# Mutating a minibinder against a bacterial GIY-YIG domain-containing protein

The target was a bacterial GIY-YIG domain-containing protein.

Target sequence: MEGSHPAQGWSALGGSGRLLILYMHYVYIIRSDKNGKLYKGSTCDLKTRLREHNSGVTQSTKAYAPWRLVYYAVFADKTDALREELFLKSGKGRERVNFLLANTLVRCQNTKNIGGVA

Starting binder sequence: QQPANFQFYMSGKNPKKGKELEAKLLDEIEKNIDNMPDDVPPEFLHGVSFAAYQQGRKDLAKKILSKASKEDFPEVRENLEKLLQ

The predicted pose of the binder on its target:
């Protein structure tokens, strides 16, 4: 999380108290090219986190690399990001994920009753 | 219209307040865009570029996107570039 000078980088933008903006929170979904599974997470540094998933550093995801980013949302508020992450991991959240990714590639995982054809 | 594969929220619980904060953020970015550091996360730049596009500020969206490395998240970048043509 601390690798990219987040406070320092934003202080150079002319000073309007941007530290909160530098600590943006990313809720993301990655999809395995190997088996099509989805992994949902959150981070303050999406580029680094995706690299970790793809380099085999993360135990829970290393077996199914490579992973491709298929969705992310940016939140200024950590509580909003955590709420969204928990929601996306819930049963109702699976319906939202299927809707968001219908145009990407996960139609083989049909919403529960063949939700309509895209 | 909107790419299905990313969203930007300044406040997810209060969408109206979130849009107001988003507009303020975009104004601050515009004021400082020529002095933006090289290490701003590309995922942030892509997100605010999309937010600028959504608010009808296409020239700002293009300028923000130009600050992001072309190597990072190329699928997202390509989608943004198509929207901004």
């Amino acid at each position: 999380m601390e690798g990219s000078h987040p406070a320092q980088g934003w202080s150079a933008l002319g000073g309007s108290g941007r530290l909160l903006i530098l600590y943006m929170h990313y809720v993301y979904i990655i999809r395995s090219d190997k088996n099509g599974k989805l992994y949902k997470g959150s981070t303050c540094d999406l580029k680094t986190r995706l690299r970790e998933h793809n380099s085999g550093v993360t135990q829970s995801t290393k077996a199914y690399a490579p992973w491709r980013l298929v969705y992310y949302a940016v939140f200024a508020d950590k509580t909003d990001a955590l709420r969204e992450e928990l929601f996306l991991k819930s049963g109702k959240g699976r319906e939202r994920v299927n809707f968001l990714l219908a145009n990407t590639l996960v139609r083989c995982q049909n919403t529960k009753n063949i939700g309509g054809v895209a | 219209q909107q790419p299905a594969n990313f969203q930007f929220y300044m406040s997810g619980k209060n969408p109206k307040k979130g849009k107001e904060l988003e507009a303020k953020l975009l104004d601050e970015i515009e004021k400082n865009i020529d002095n933006m550091p090289d290490d701003v996360p590309p995922e942030f730049l892509h997100g605010v570029s999309f937010a600028a596009y959504q608010q009808g500020r296409k020239d700002l969206a293009k300028k923000i996107l130009s600050k992001a490395s072309k190597e990072d998240f190329p699928e997202v970048r390509e989608n943004l570039e198509k929207l901004l043509q």

Every structure and every effect of a mutation described here was predicted by computer, not measured.

## E28N, D39S and F73N

The first mutant combined E28N, D39S and F73N, and was predicted to be harmful. In the parent, the best design so far, loop residue F73 rested against the target's L46, K47, L50 and L69, while the binder's E28 and D39 had no stable partners. The mutant could not be placed confidently on the target. Putting a small, polar asparagine against three leucines was the likeliest cause, although F73N was not tested alone. The starting design remained the parent.

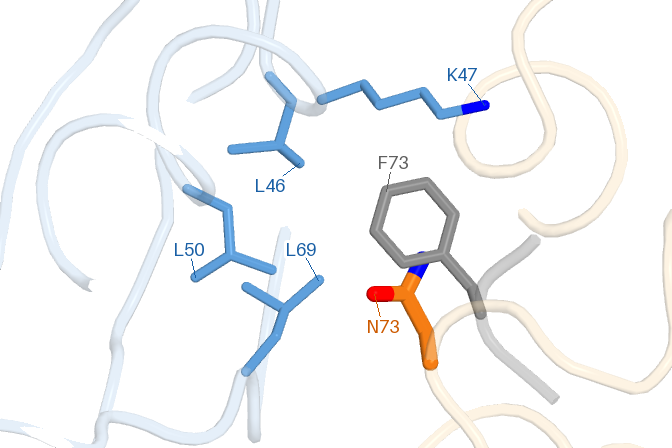
F73N, with the old side chain in gray, the new one in orange and target residues L46, K47, L50 and L69 in blue. Each close-up shows one of several predicted models, with close polar atoms joined by dashes; the description keeps to bonds found in a majority of the models.

## E28M, P37K and E43K

Together, E28M, P37K and E43K were predicted to be very harmful. Of the three original residues, only E43, in the binder's second helix, had steadily engaged the target. It lay against Y26, L46 and Y72 and hydrogen-bonded to the backbone of L46 and K47.

Lysine might have seemed a better neighbor for the target's negative D45, but its side chain cannot accept hydrogen bonds from backbone NH groups. That loss may explain why this discarded mutant had no reliable binding position.

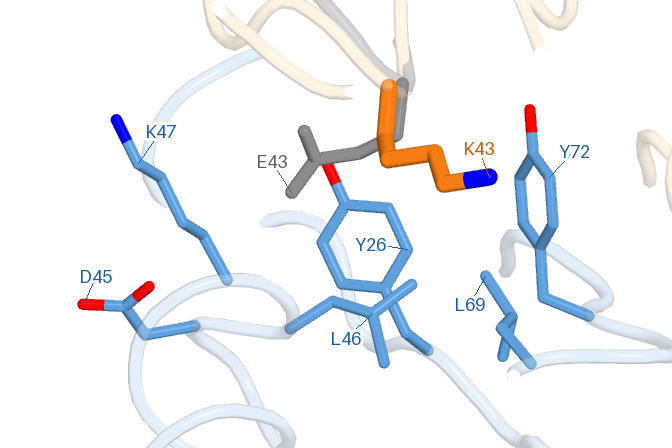
E43K among target residues Y26, D45, L46, K47 and Y72.

## N5L, F6L and L25W

The combination of N5L, F6L and L25W was predicted to be harmless, with no real gain. On the binder's strand, L5 kept the backbone pairing with target Y72, extended it to V70, and leaned on Y71 and L100. Binder L6 still met target Y72, while W25, in the first helix, grazed the target's L13 and M24. The binder shifted, the added contacts brought no net benefit, and the parent was retained.

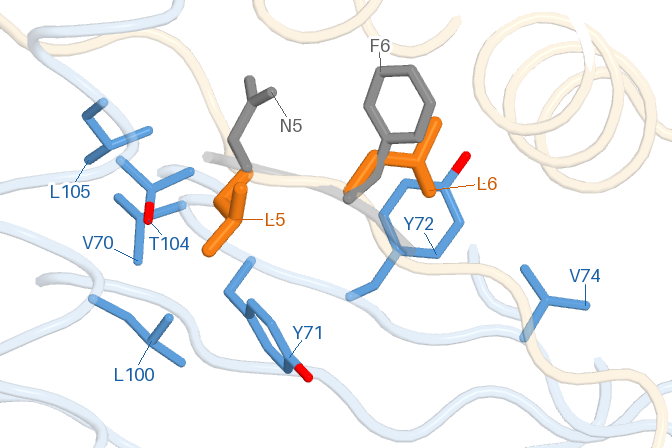
N5L and F6L beside target residues V70, Y71, Y72 and L100.

## F8L

On its own, F8L was predicted to be harmful. F8 projected from the binder's strand onto the target's M24 and V74, and with leucine there, no dependable complex emerged. Leucine is also hydrophobic, so the site probably needed the reach or flat face of the ring. F8 stayed.

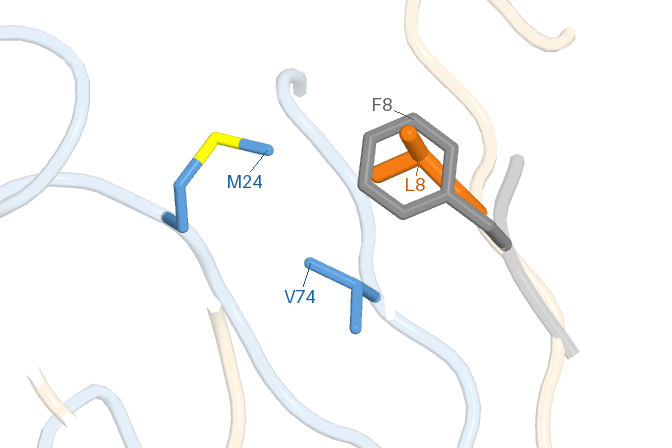
F8L next to target residues M24 and V74.

## Q7N, S11N and N32G

A mutant carrying Q7N, S11N and N32G was predicted to be neutral. On the strand, N7 preserved the backbone bonds to the target's Y72 and V74 and added a hydrogen bond to Y71. Binder position 11 still only brushed target D80, and position 32 traded a faint contact with target R18 for one with W10. The strand pairing probably survived because it used main-chain atoms. This mutant was not adopted.

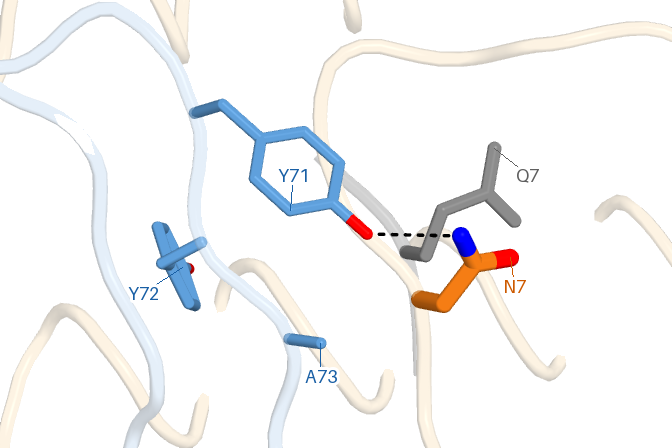
Q7N alongside target residues Y71, Y72 and A73.

## F8V

The single mutation F8V was predicted to be harmful and was dropped. The parent's fit against target M24 and V74 gave way to an uncertain placement. Valine generally suits strands, but it is even smaller than leucine, and both results suggested that position 8 needed a large side chain.

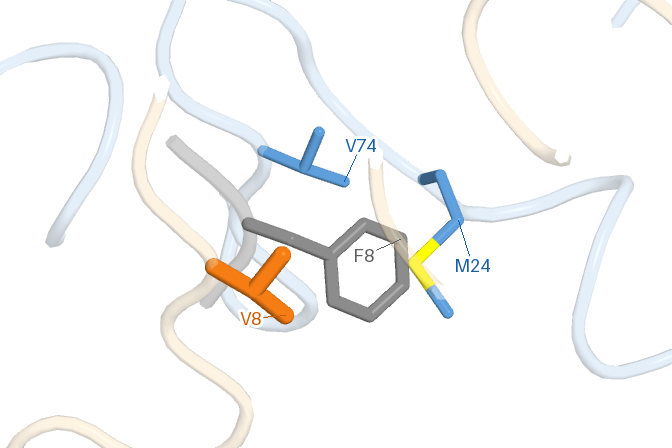
F8V facing target residues M24 and V74.

## M10I, F44W and V76Y

Introducing M10I, F44W and V76Y was predicted to be harmful. All three altered interface residues: the binder's M10, in a loop, had touched target A76, while helix residue F44 had nestled among target W10, I21 and M24, and V76 had met target Y72. The larger aromatics may have crowded these sites, but without a trustworthy model of the complex, no single mutation could be blamed. None was kept.

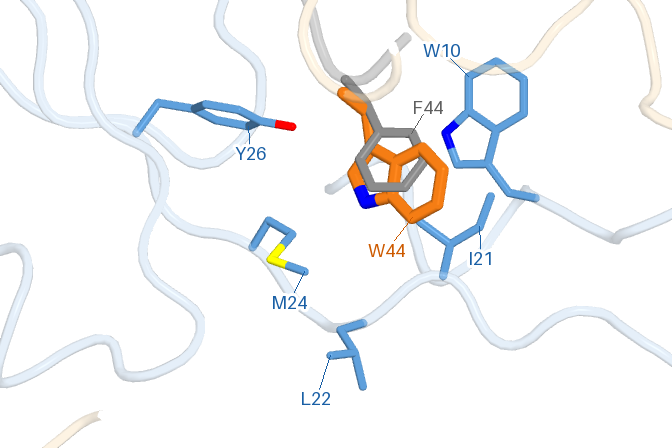
F44W with target residues W10, I21 and M24.

## A4P

A4P was predicted to be harmless. A4, in the loop before the binder's strand, had only skimmed the target's Y71 and L100, and proline made no lasting contact. There was apparently little to lose, and the parent stood.

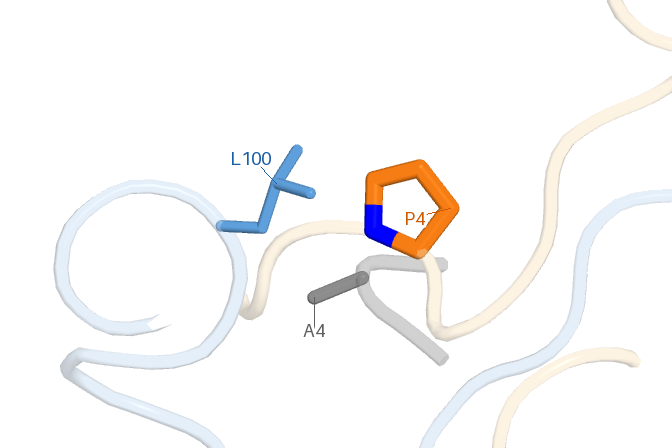
A4P near target residue L100.

## N5A, N35I and F44Y

The set N5A, N35I and F44Y was predicted to be very harmful and was rejected. No convincing binding arrangement remained. In the parent, N35 had no steady partner, and N5 bonded to target Y72 through its backbone, which alanine could also do. Suspicion therefore fell on F44Y, which would bring a polar hydroxyl into the target's oily W10, I21 and M24 patch, though it was not tested separately.

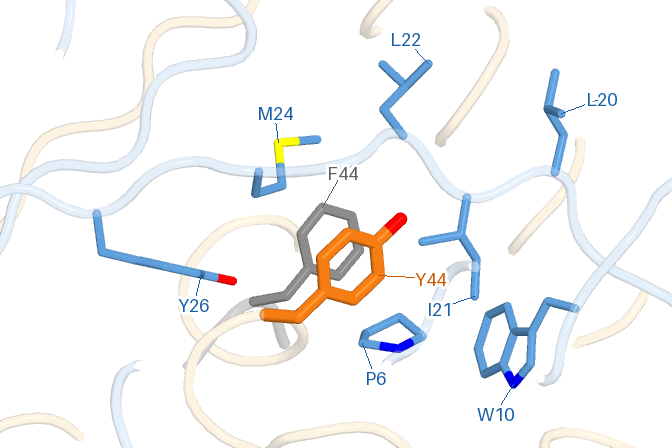
F44Y amid target residues W10, I21, M24 and Y26.

## Y9D, N32L and N35D

Combining Y9D, N32L and N35D was predicted to be harmful, so the parent was unchanged. Y9, on the binder's strand, had covered the target's A73 and F75 while pairing with the backbone of V74 and A76. Binder N32 and N35 had made little or no contact. The mutant's position on the target was unresolved, plausibly because aspartate is charged, is a poor strand former and has no ring to bury.

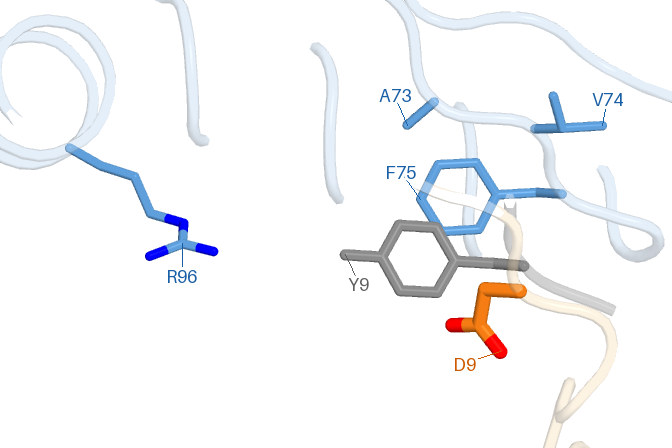
Y9D with target residues A73, V74, F75 and R96.

## F6V

F6V alone was predicted to be very helpful, and this mutant became the parent. Valine sat against target Y72, as phenylalanine had, and the binder's H46 gained a hydrogen bond to that same tyrosine.

Valine branches at its beta carbon, which may have steadied the strand, and its compact shape may have given target Y72 more room. Leucine lacks that branching and had brought no gain here, albeit alongside two other mutations, so simply removing the ring was probably not enough.

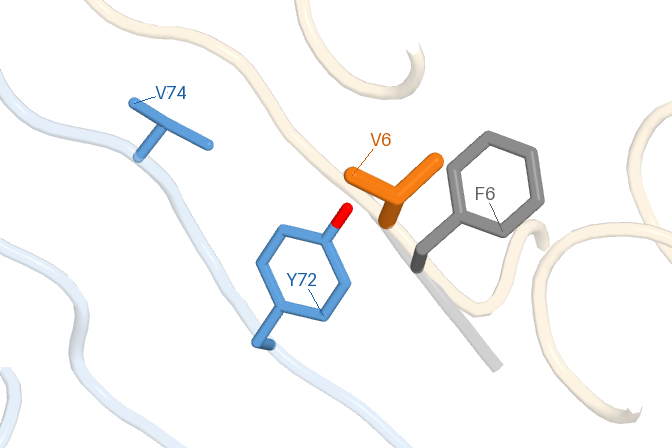
F6V beside target residues Y72 and V74.

## N32G

Added to the F6V parent, N32G was predicted to be neutral. This first-helix position exchanged a glancing contact with target W10 for one with A12. Elsewhere, binder D39 formed a salt bridge with target R18, while binder K13 approached the similarly charged target R83. Those effects may have offset each other, and the parent was kept.

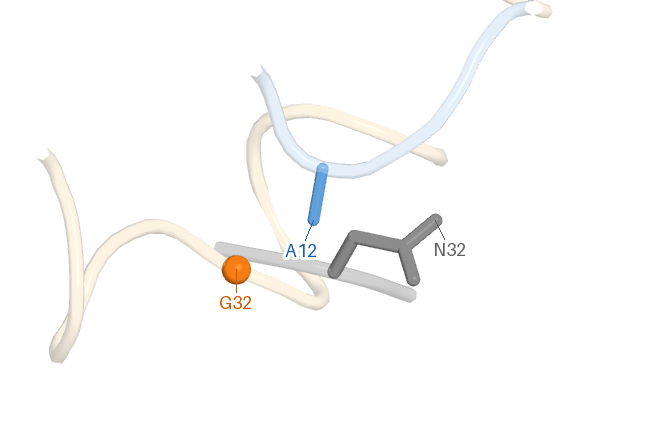
N32G near target residue A12.

## P37A

The loop mutation P37A was predicted to be harmless but was not carried forward. Proline had lain against the target's A7 and W10, whereas alanine had no consistent contact. That part of the interface thus seemed to contribute little.

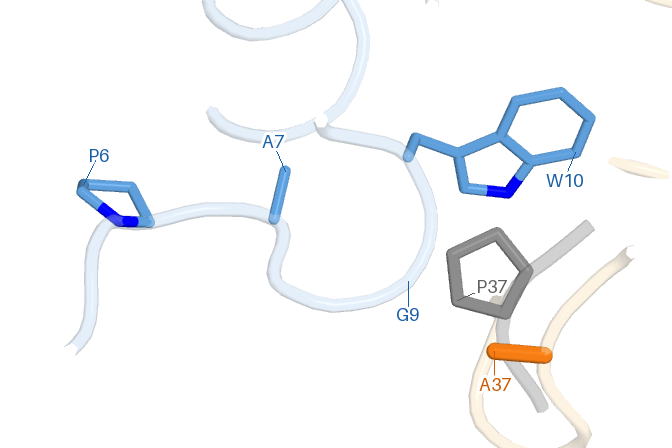
P37A with target residues P6, A7, G9 and W10.

## Q1S, N5H and N32G

Jointly, Q1S, N5H and N32G were predicted to be helpful, and all three joined F6V in the parent. On the strand, H5 paired with the backbone of target V70 as well as Y72, and rested against Y71 and T104. Binder S1 lightly touched target R68, and G32 brushed target W10 and A12. The binder also shifted, bringing its A4 onto target L69 and V70. It gave up the hydrogen bond from its H46 to target Y72 and a salt bridge from its E75 to target R68.

Longer strand pairing was a plausible explanation, since N32G alone had been neutral. However, the N5L-containing mutant had made the same extra pairing without benefit, so the credit belonged to the combination.

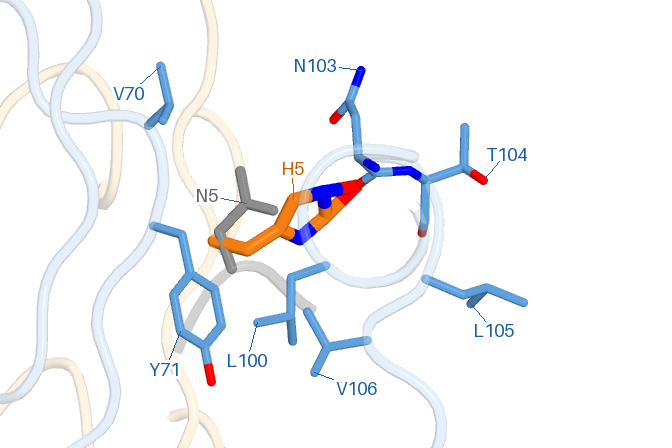
N5H among target residues V70, Y71, L100 and T104.

## E28Q

Next came E28Q, which was predicted to be neutral. In the binder's first helix, glutamate had leaned on target L13, and glutamine settled against A12 instead. The negative charge seemed unimportant beside these uncharged residues, and the parent kept E28.

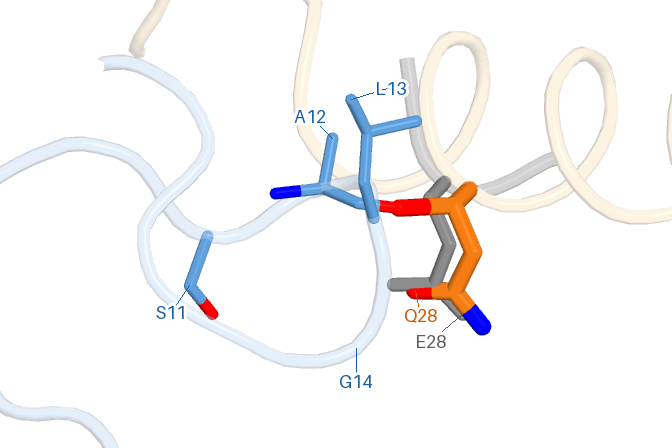
E28Q alongside target residues S11, A12, L13 and G14.

## Q2P

Q2P was predicted to be harmless, without improving on the parent. Near the binder's N-terminus, a marginal contact with target R31 was replaced by a closer one with L105. This peripheral contact evidently added little, and the mutation was left out.

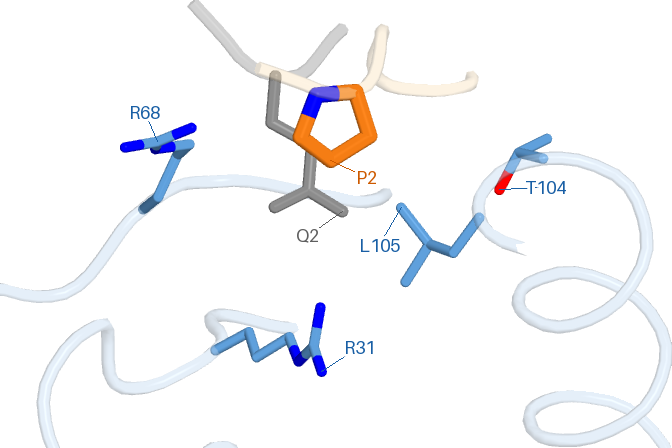
Q2P with target residues R31, R68, T104 and L105.

## V76W

V76W was predicted to be very harmful and was discarded. Valine, in the binder's fourth helix, had contacted target Y72, whereas tryptophan spread across L69, V70, Y71 and Y72. The binder moved, its A4 lost touch with target L69 and V70, and its H5 lost the backbone bond to V70. The bulky ring apparently gained its contacts by prying away the start of the binder's strand.

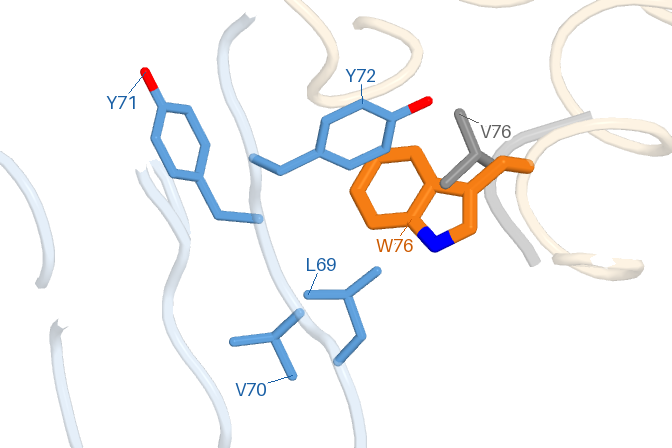
V76W against target residues L69, V70, Y71 and Y72.

## The final design: Q1S, N5H, F6V and N32G

The best design carried Q1S, N5H, F6V and N32G. It was predicted to be far better than the starting binder, and its interface was modelled with confidence.

Final binder sequence: SQPAHVQFYMSGKNPKKGKELEAKLLDEIEKGIDNMPDDVPPEFLHGVSFAAYQQGRKDLAKKILSKASKEDFPEVRENLEKLLQ

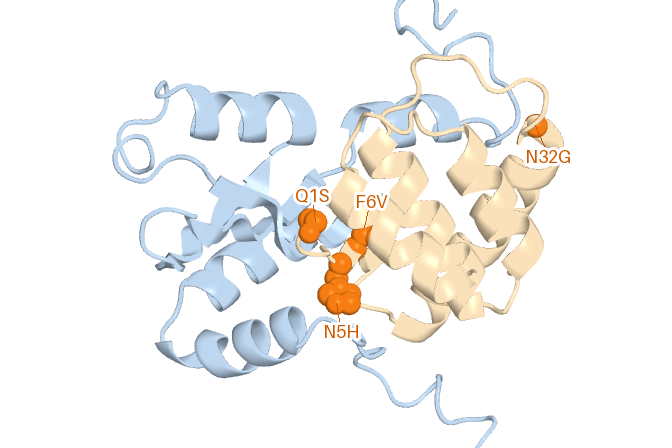
The final complex, with the target in pale blue, the binder in pale orange and the side chains that differ from the start as orange spheres.

## What this target wanted from a binder

The predictions favored a binder strand, positions 5 to 9, paired with the target backbone at V70, Y72, V74 and A76. Along it, they preferred a compact, beta-branched valine at 6 and a large aromatic at 8. On the weaker evidence of combined mutations, they also favored tyrosine at 9 and histidine at 5.

Around the strand, the favored binder kept E43 to accept hydrogen bonds from the target backbone, F44 against target I21 and M24, and F73 against the target's leucine cluster, although each was changed only alongside other residues. A small hydrophobic side chain at binder position 76 suited target Y72. Binder positions 2, 4, 28, 32 and 37 each tolerated a single substitution.

The predictions argued most directly against shrinking the binder's F8 or placing a bulky aromatic at 76, and more tentatively against reversing the charge at 43, enlarging F44, or putting small polar residues at 9 or 73. Above all, they favored keeping the paired strand seated over adding contacts around it.